# Replacements in a nanobody against a halobacterial DUF3368 protein

The target is a DUF3368 domain-containing protein from Halobacteria.

Target sequence: MGDDNLIVADTSPLLNLALIDRLEFVRNQFSTVEVPEQVWTELMDGVNGVETLRTAHNDGVLEIVPVEKTPLFEEFRRNLDVGEAATLAYAIDTNADLVLLDERDARQTARRHGLEMTGVIGILLREFGGEPDALRTELDRLRSAGFWISESLYETAIERARN

Starting nanobody, numbered sequentially along the chain: EVQLVESGGGLVQPGGSLTLSCAASGFLFFLYDMAWYRQAPGKKRELVAGIFSNSVTSYMDSVKGRFTISRDNAKNSVYLQMNSLRAEDTAVYYCARMLDIEDEEEPEPHWGQGTLVTVSS

Computed backbone of the complex, before any changes:
Amino acid sequence: MGDDNLIVADTSPLLNLALIDRLEFVRNQFSTVEVPEQVWTELMDGVNGVETLRTAHNDGVLEIVPVEKTPLFEEFRRNLDVGEAATLAYAIDTNADLVLLDERDARQTARRHGLEMTGVIGILLREFGGEPDALRTELDRLRSAGFWISESLYETAIERARN
Amino acid sequence: EVQLVESGGGLVQPGGSLTLSCAASGFLFFLYDMAWYRQAPGKKRELVAGIFSNSVTSYMDSVKGRFTISRDNAKNSVYLQMNSLRAEDTAVYYCARMLDIEDEEEPEPHWGQGTLVTVSS
């Protein structure tokens, strides 16, 4: 067994990949990610993408983990939703190698605690580096699915894939 | 914490060769795009060569065919093989980890401390 990386995922990156039918990128890049049970509950409460997410769990790509309501969790809950708080508290407690996060406040909290992170746009960029036209297609699919991307970030991502 | 340590710089004659190395730690190296930048005195730092996490490479025009960027994910290292060196290649060379694209608050790459390459007769 080679290096086992500990990667913890919040709701948004997983949901959005499922909505654009790109959840295989999680297996490609990370092999397995751990999903706090609170995040899993949010994902299963959705209307779309549930079957894709359930398949990924059955295939061992998504591993559901319990997260205790520690004092750290309660601290994060003052400003973050329950999924985000569980994700960050678990990531800190386990010294996670990477956290999958999209929400600005959660990312800023993760950064203050020295956590490495990436989000759905970063995952797409890793798959389509060197292929700016293909990345544009995927970003457009993401926006059509309801993920908000500023024009500045959109153009930056395309330029990053070109270089 | 992210750390990037360059080595391999030095004094070399025109037409010579040099290999730069960058040892990375503190992050999942294989997931990140890496790059070499350089900065000559009085000039802006410029991208020399990049290597995506998917191993696709890119080069500035003036170094194409002379420089080769590569990575070894098992050693958490990125390299720059520089051949047919010219006086204009004289600069401090910086290893860079490209930031996650969604980090609008820190748009700059993570930089190493740099290694000096001097090409002189």

All structures and binding effects described here are computed predictions, not experimental measurements.

## I101H

The starting nanobody is the initial reference. Its CDR3 residue Ile101 rests against target Ile121, Thr156, Ala157 and Arg160. As far as predicted binding goes, I101H is neutral, and the reference is unchanged.

His101 keeps only the contacts with target Thr156 and Arg160, while binder Asp100 switches its salt bridge from target Arg107 to Arg126. Such rearrangements may offset the lost hydrophobic packing.

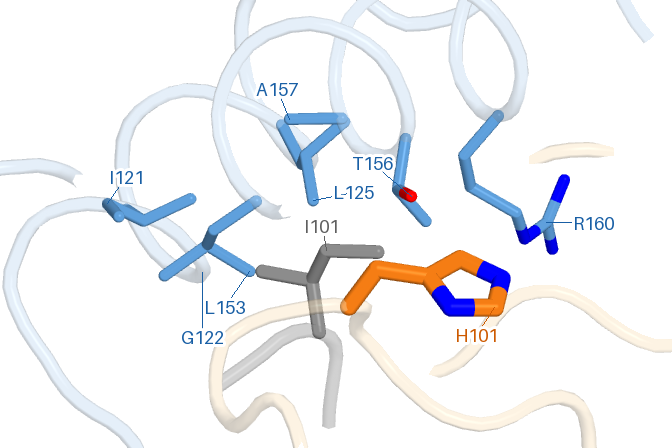
I101H near target Ile121, Thr156, Ala157 and Arg160, with the old side chain gray, the new one orange and target residues blue. In every panel, a dashed line is a polar contact in that particular model; a bond that most other predictions lack is treated as absent in the text.

## F52L and I101V

This mutant replaces both Ile101 and CDR2 residue Phe52, which contacts target Gly129, Gly130, Arg160, Ala161 and Asn163. With F52L and I101V in place, the binder is predicted to outbind the reference, and both are carried forward.

Leu52 touches only target Gly129. Val101 retains target Ile121, Thr156 and Ala157 and trades Arg160 for Leu125. Smaller hydrophobic side chains may seat the loops better, but neither replacement can be credited separately.

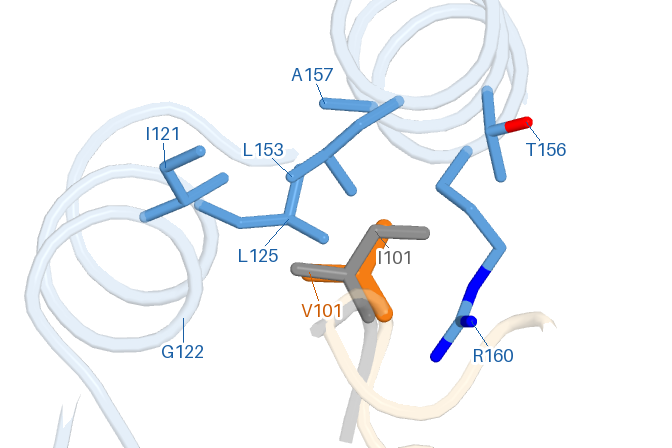
I101V among target Ile121, Leu125, Thr156 and Ala157.

## E102D

In CDR3, Glu102 hydrogen-bonds to the backbone of target Gly119, Ile121 and Gly122, pairs with target Arg107, and lies near the like-charged target Asp102. The E102D mutant is expected to bind about as well as the reference and is not retained.

Aspartate loses the salt bridge but preserves the backbone hydrogen bonds, suggesting that these matter more.

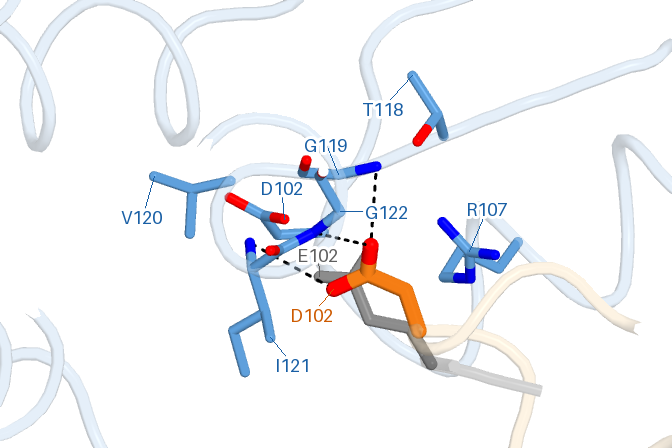
E102D beside target Arg107, Gly119, Ile121 and Gly122.

## L52Y

Binder Leu52 contacts only target Gly129. When the binder is modified by L52Y, its modelled affinity falls, so leucine stays.

Tyr52 covers more surface and hydrogen-bonds to the backbone of target Arg160, Ala161 and Asn163. However, target Ile121 loses its packing with binder Val101 and its hydrogen bond with binder Glu102. Accommodating the ring in CDR2 may therefore unsettle CDR3.

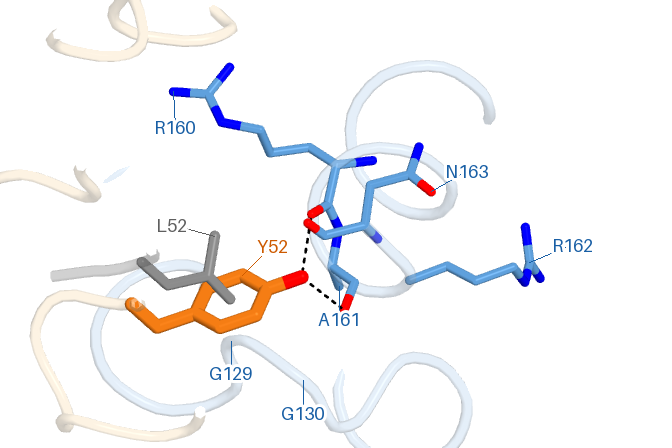
L52Y near target Gly129, Arg160, Ala161 and Asn163.

## L28P and V56I

Leu28 in CDR1 lies against target Asn5, Asp97 and Leu98, and Val56 in CDR2 meets target Gly130. Together, L28P and V56I greatly worsen predicted binding, and neither is kept.

Pro28 only grazes target Asn5 and Asp97, and Ile56 has little contact with target Gly129 and Gly130. Looser packing in both loops is a plausible cause, perhaps compounded by proline constraining CDR1, although the individual effects are unresolved.

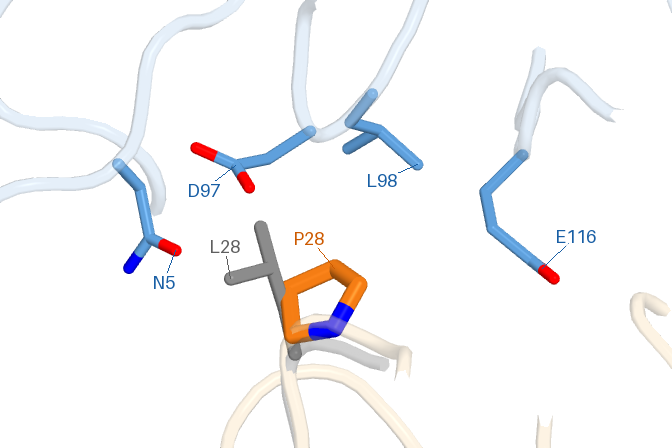
L28P beside target Asn5, Asp97 and Leu98.

## V101F

Binder Val101 sits among target Ile121, Leu125, Thr156 and Ala157. The computed effect of V101F is unfavorable for binding, and valine remains.

Phe101 keeps these partners and adds target Leu153 and Arg160, so lost contacts do not explain the result. The ring may be too bulky to sit comfortably against these helices.

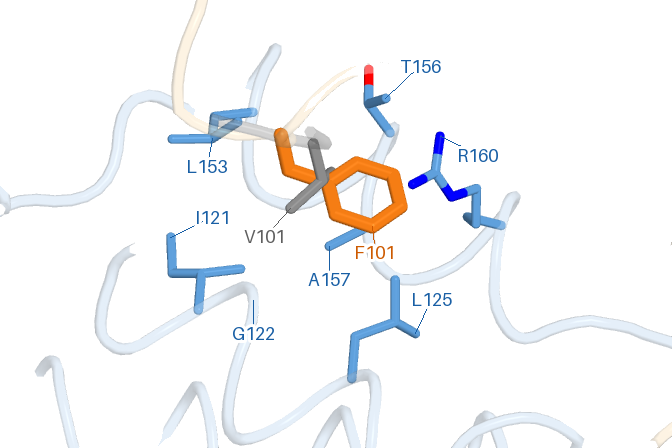
V101F among target Ile121, Leu125, Leu153 and Arg160.

## D33Q

Asp33 in CDR1 forms a salt bridge with target Arg160. For predicted binding, D33Q is neutral, and the reference keeps aspartate.

Gln33 instead hydrogen-bonds to target Asn163, as do binder Ser58 and the backbone of binder Val56. These bonds may compensate for the missing charge pair.

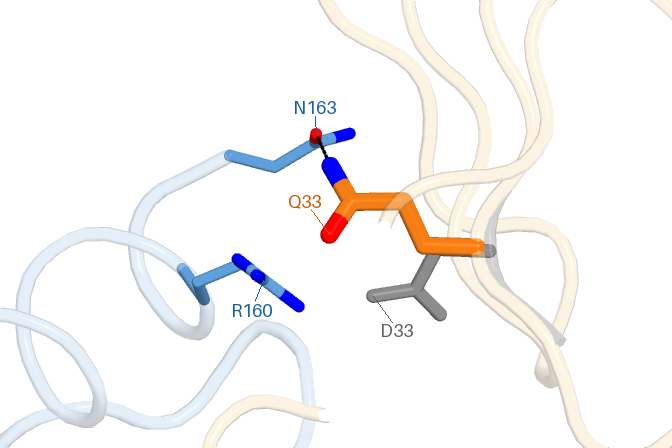
D33Q with target Arg160 and Asn163.

## L28Y and S58L

Binder Leu28 contacts target Asn5, Asp97 and Leu98, while Ser58 in CDR2 touches target Asn163. With L28Y and S58L in place, the binder is predicted to fall far short of the reference, which stands.

Tyr28 exchanges target Asp97 for Glu116, and Leu58 finds no stable partner. The salt bridge between binder Arg97 and target Glu116 also disappears. A rearranged CDR1, the lost serine contact, or both could be responsible.

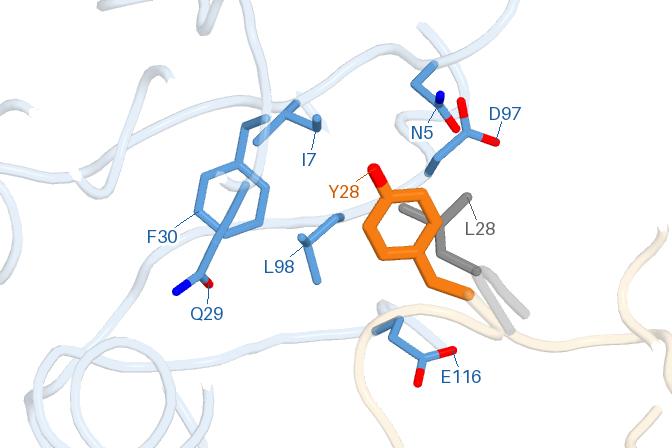
L28Y near target Asn5, Asp97, Leu98 and Glu116.

## N54Y

Asn54 in CDR2 hydrogen-bonds to the backbone of target Gly129. On introduction of N54Y, computed affinity drops, and the mutant is set aside.

Tyr54 leans on target Arg126 and Gly129 without that bond, and binder Leu52 and Ser58 lose their packing. A small polar side chain probably suits this exposed loop backbone better than a ring.

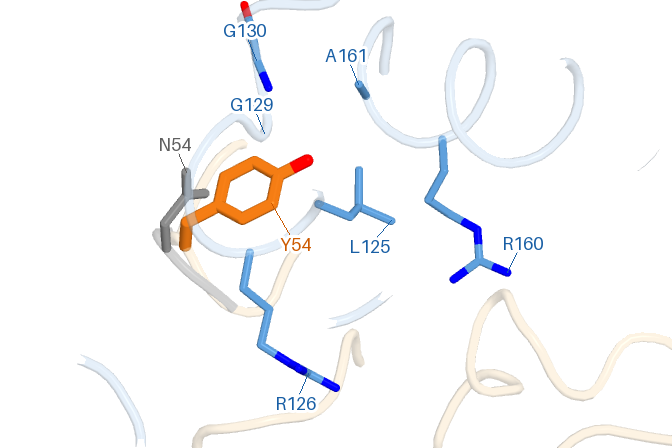
N54Y beside target Arg126 and Gly129.

## D100Q

Asp100 in CDR3 forms a salt bridge with target Arg107. D100Q improves predicted binding, and this mutant becomes the reference.

Gln100 gives up the salt bridge and hydrogen-bonds to target Thr118 and the backbone of target Met117. CDR1 contacts also shift, with Leu31 now meeting target Leu98 and Glu116. Glutamine is longer than aspartate and can donate hydrogen bonds, which may suit this stretch of backbone.

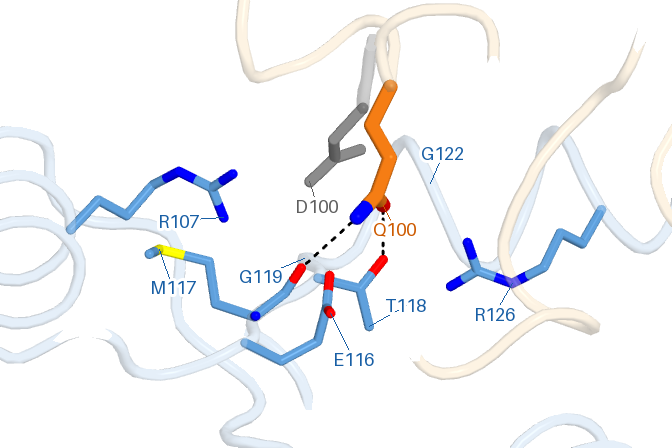
D100Q with target Arg107, Met117 and Thr118.

## V56L

Binder Val56 rests on target Gly130. The V56L mutant is expected to bind less well than the reference and is dropped.

Leu56 only brushes target Gly129, Gly130 and Asn163, and binder Asn54 loses its packing against target Gly129. Isoleucine also makes poor contact here, suggesting that compact valine fits this loop better.

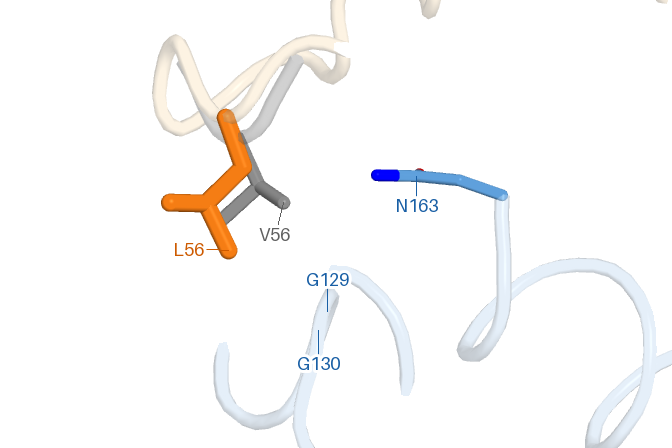
V56L near target Gly129, Gly130 and Asn163.

## E102L

In the reference, binder Glu102 still hydrogen-bonds to the backbone of target Gly119, Ile121 and Gly122. When E102L is introduced, modelled affinity falls sharply, so glutamate stays.

Leu102 touches only target Arg107. The vacated site lies at the start of a helix, where backbone NH groups typically need an acceptor. Leucine offers none, which likely explains the large loss.

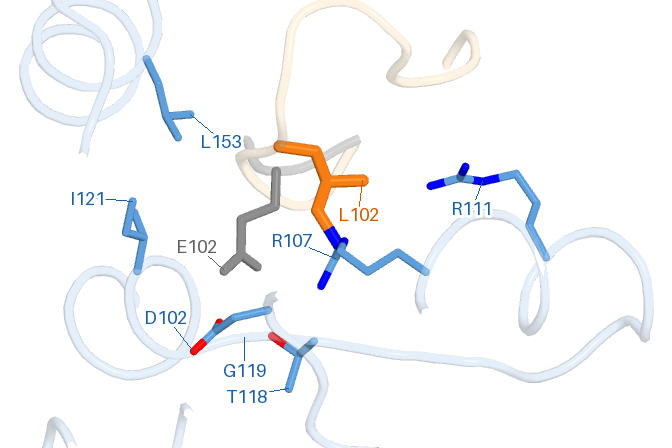
E102L near target Arg107, Gly119 and Ile121.

## E102Y

E102Y replaces the same backbone-bonding glutamate with an aromatic residue. It worsens predicted binding and is not adopted.

Tyr102 hydrogen-bonds to the backbone of target Val120, Ile121 and Gly122, which may explain why the penalty is milder than for leucine. Its bulk may disturb its neighbors, however: binder Gln100 loses its bond to target Met117, and binder Asp103 its salt bridge with target Arg107.

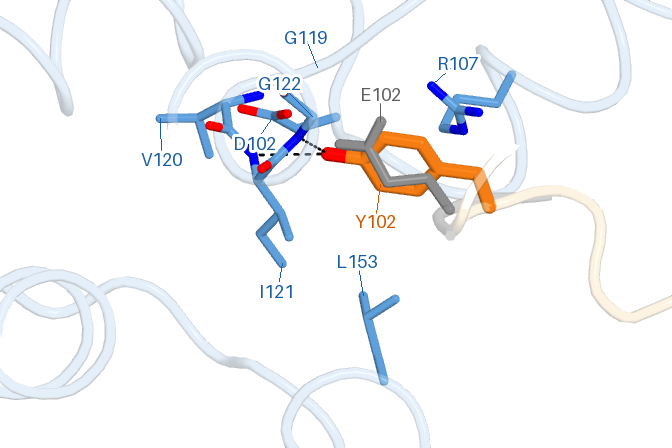
E102Y beside target Arg107, Val120, Ile121 and Gly122.

## Q100N and E102D

This mutant shortens binder Gln100, which bonds to target Met117 and Thr118, and binder Glu102, which bonds to target Gly119, Ile121 and Gly122. The computed effect of Q100N with E102D is unfavorable, and the reference is unchanged.

Asn100 keeps only the bond to target Met117. Binder Asp102 gains target Thr118 but loses Ile121, and binder Val101 parts from target Leu153 and Thr156. Since E102D alone is neutral in an earlier reference, the loss may reflect Q100N or the combined shortening.

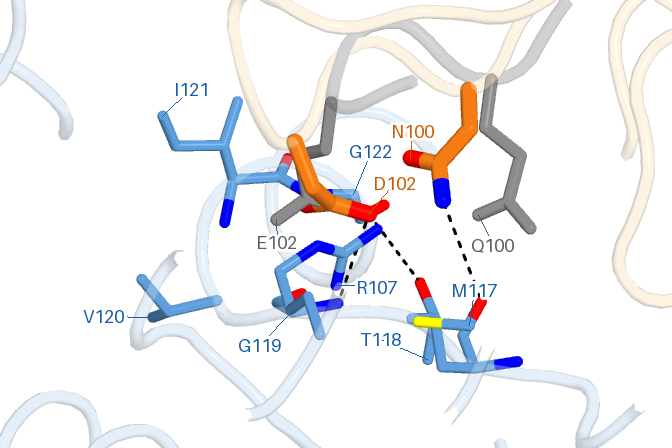
Q100N and E102D along target Met117, Thr118, Gly119 and Gly122.

## Y32M

Tyr32 in CDR1 lies against target Glu116 and hydrogen-bonds to it. In terms of predicted binding, Y32M is detrimental, and tyrosine is kept.

Met32 scarcely reaches target Glu116, and binder Leu31 loses target Leu98 and Glu116 while gaining other partners. The likely deficit is the hydroxyl, which can donate a hydrogen bond to the carboxylate.

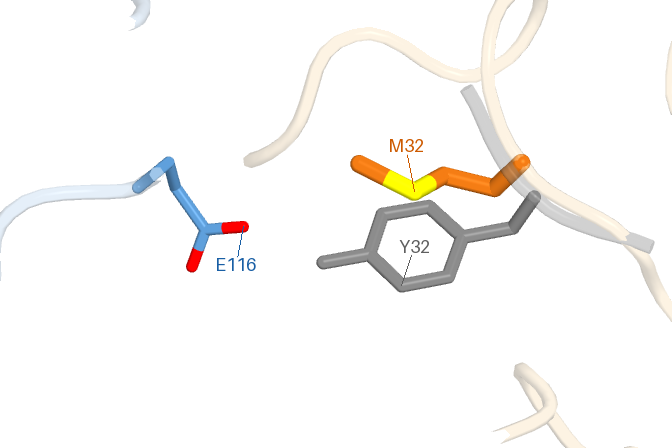
Y32M with target Glu116.

## L99P

Leu99 in CDR3 engages target Arg160 through its own backbone. With L99P in place, the binder is predicted to outbind the reference by a wide margin, and the replacement is carried forward.

Pro99 makes the same hydrogen bond, so its direct contacts do not explain the gain. Proline may hold CDR3 in a shape suited to binding. New hydrogen bonds from the backbones of binder Leu28 and Leu31, to target Glu116 and Arg126 respectively, may also contribute.

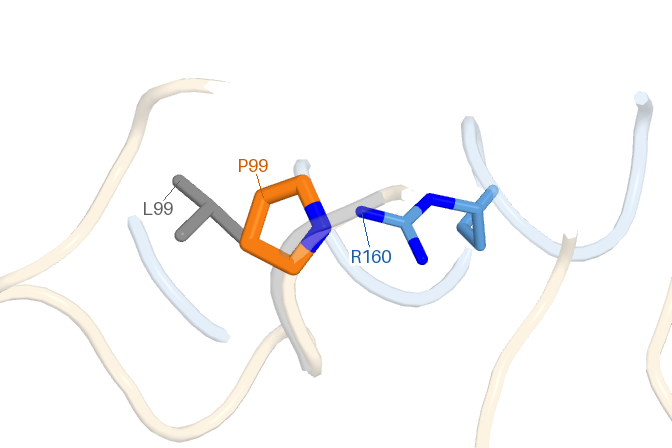
L99P beside target Arg160.

## Q100K

Binder Gln100 hydrogen-bonds to target Thr118 and the backbone of target Met117. The Q100K mutant is expected to bind about the same as the reference, which keeps glutamine.

Lys100 retains the backbone bond and forms a salt bridge with target Glu116, while binder Leu28 loses contact with that residue. These changes may cancel, and the result is consistent with a preference for a long hydrogen-bond donor here.

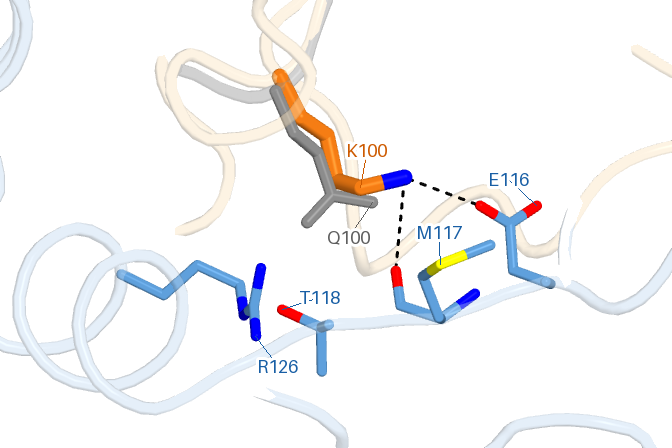
Q100K near target Glu116, Met117 and Thr118.

## The design with F52L, L99P, D100Q and I101V

The best design overall carries these four replacements. It is predicted to bind far better than the starting nanobody, and its interface is modelled with confidence.

Final sequence: EVQLVESGGGLVQPGGSLTLSCAASGFLFFLYDMAWYRQAPGKKRELVAGILSNSVTSYMDSVKGRFTISRDNAKNSVYLQMNSLRAEDTAVYYCARMPQVEDEEEPEPHWGQGTLVTVSS

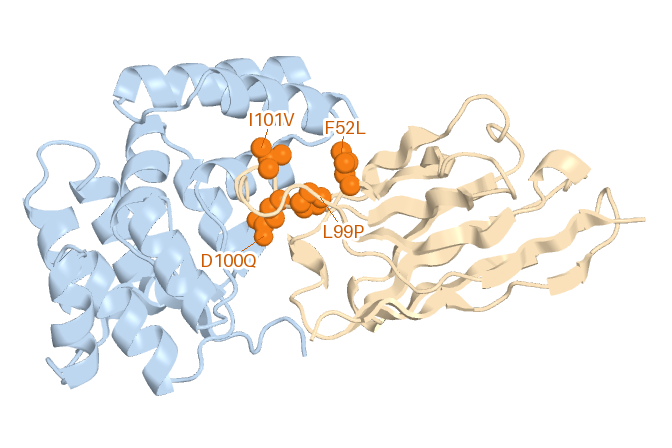
The final complex, with the target pale blue, the binder pale orange and the side chains that differ from the start as orange spheres.

The predictions favor a CDR3 that satisfies the target backbone from Met117 to Gly122. Binder position 102 does best with a carboxylate despite the nearby target Asp102, and position 100 with a long donor such as glutamine or lysine. Proline is strongly favored over leucine at 99, and compact valine is preferred to phenylalanine at 101. In the final model, binder Asp103 pairs with target Arg107 and Arg111, and binder Glu105 with target Arg104 and Arg111, although neither position is varied.

In CDR1, the predictions favor Tyr32 against target Glu116 and, on the evidence of paired replacements only, leucine at 28. Position 33 accepts either aspartate or glutamine. In CDR2, the modestly sized Leu52, Asn54 and Val56 suit the target loop at Gly129 and Gly130.

The models disfavor tyrosine at binder positions 52 and 54, a larger side chain at 56, shortening 100 and 102 together, and especially a nonpolar residue such as leucine at 102. Extra contacts from a bulky ring do not by themselves improve predicted binding to this target.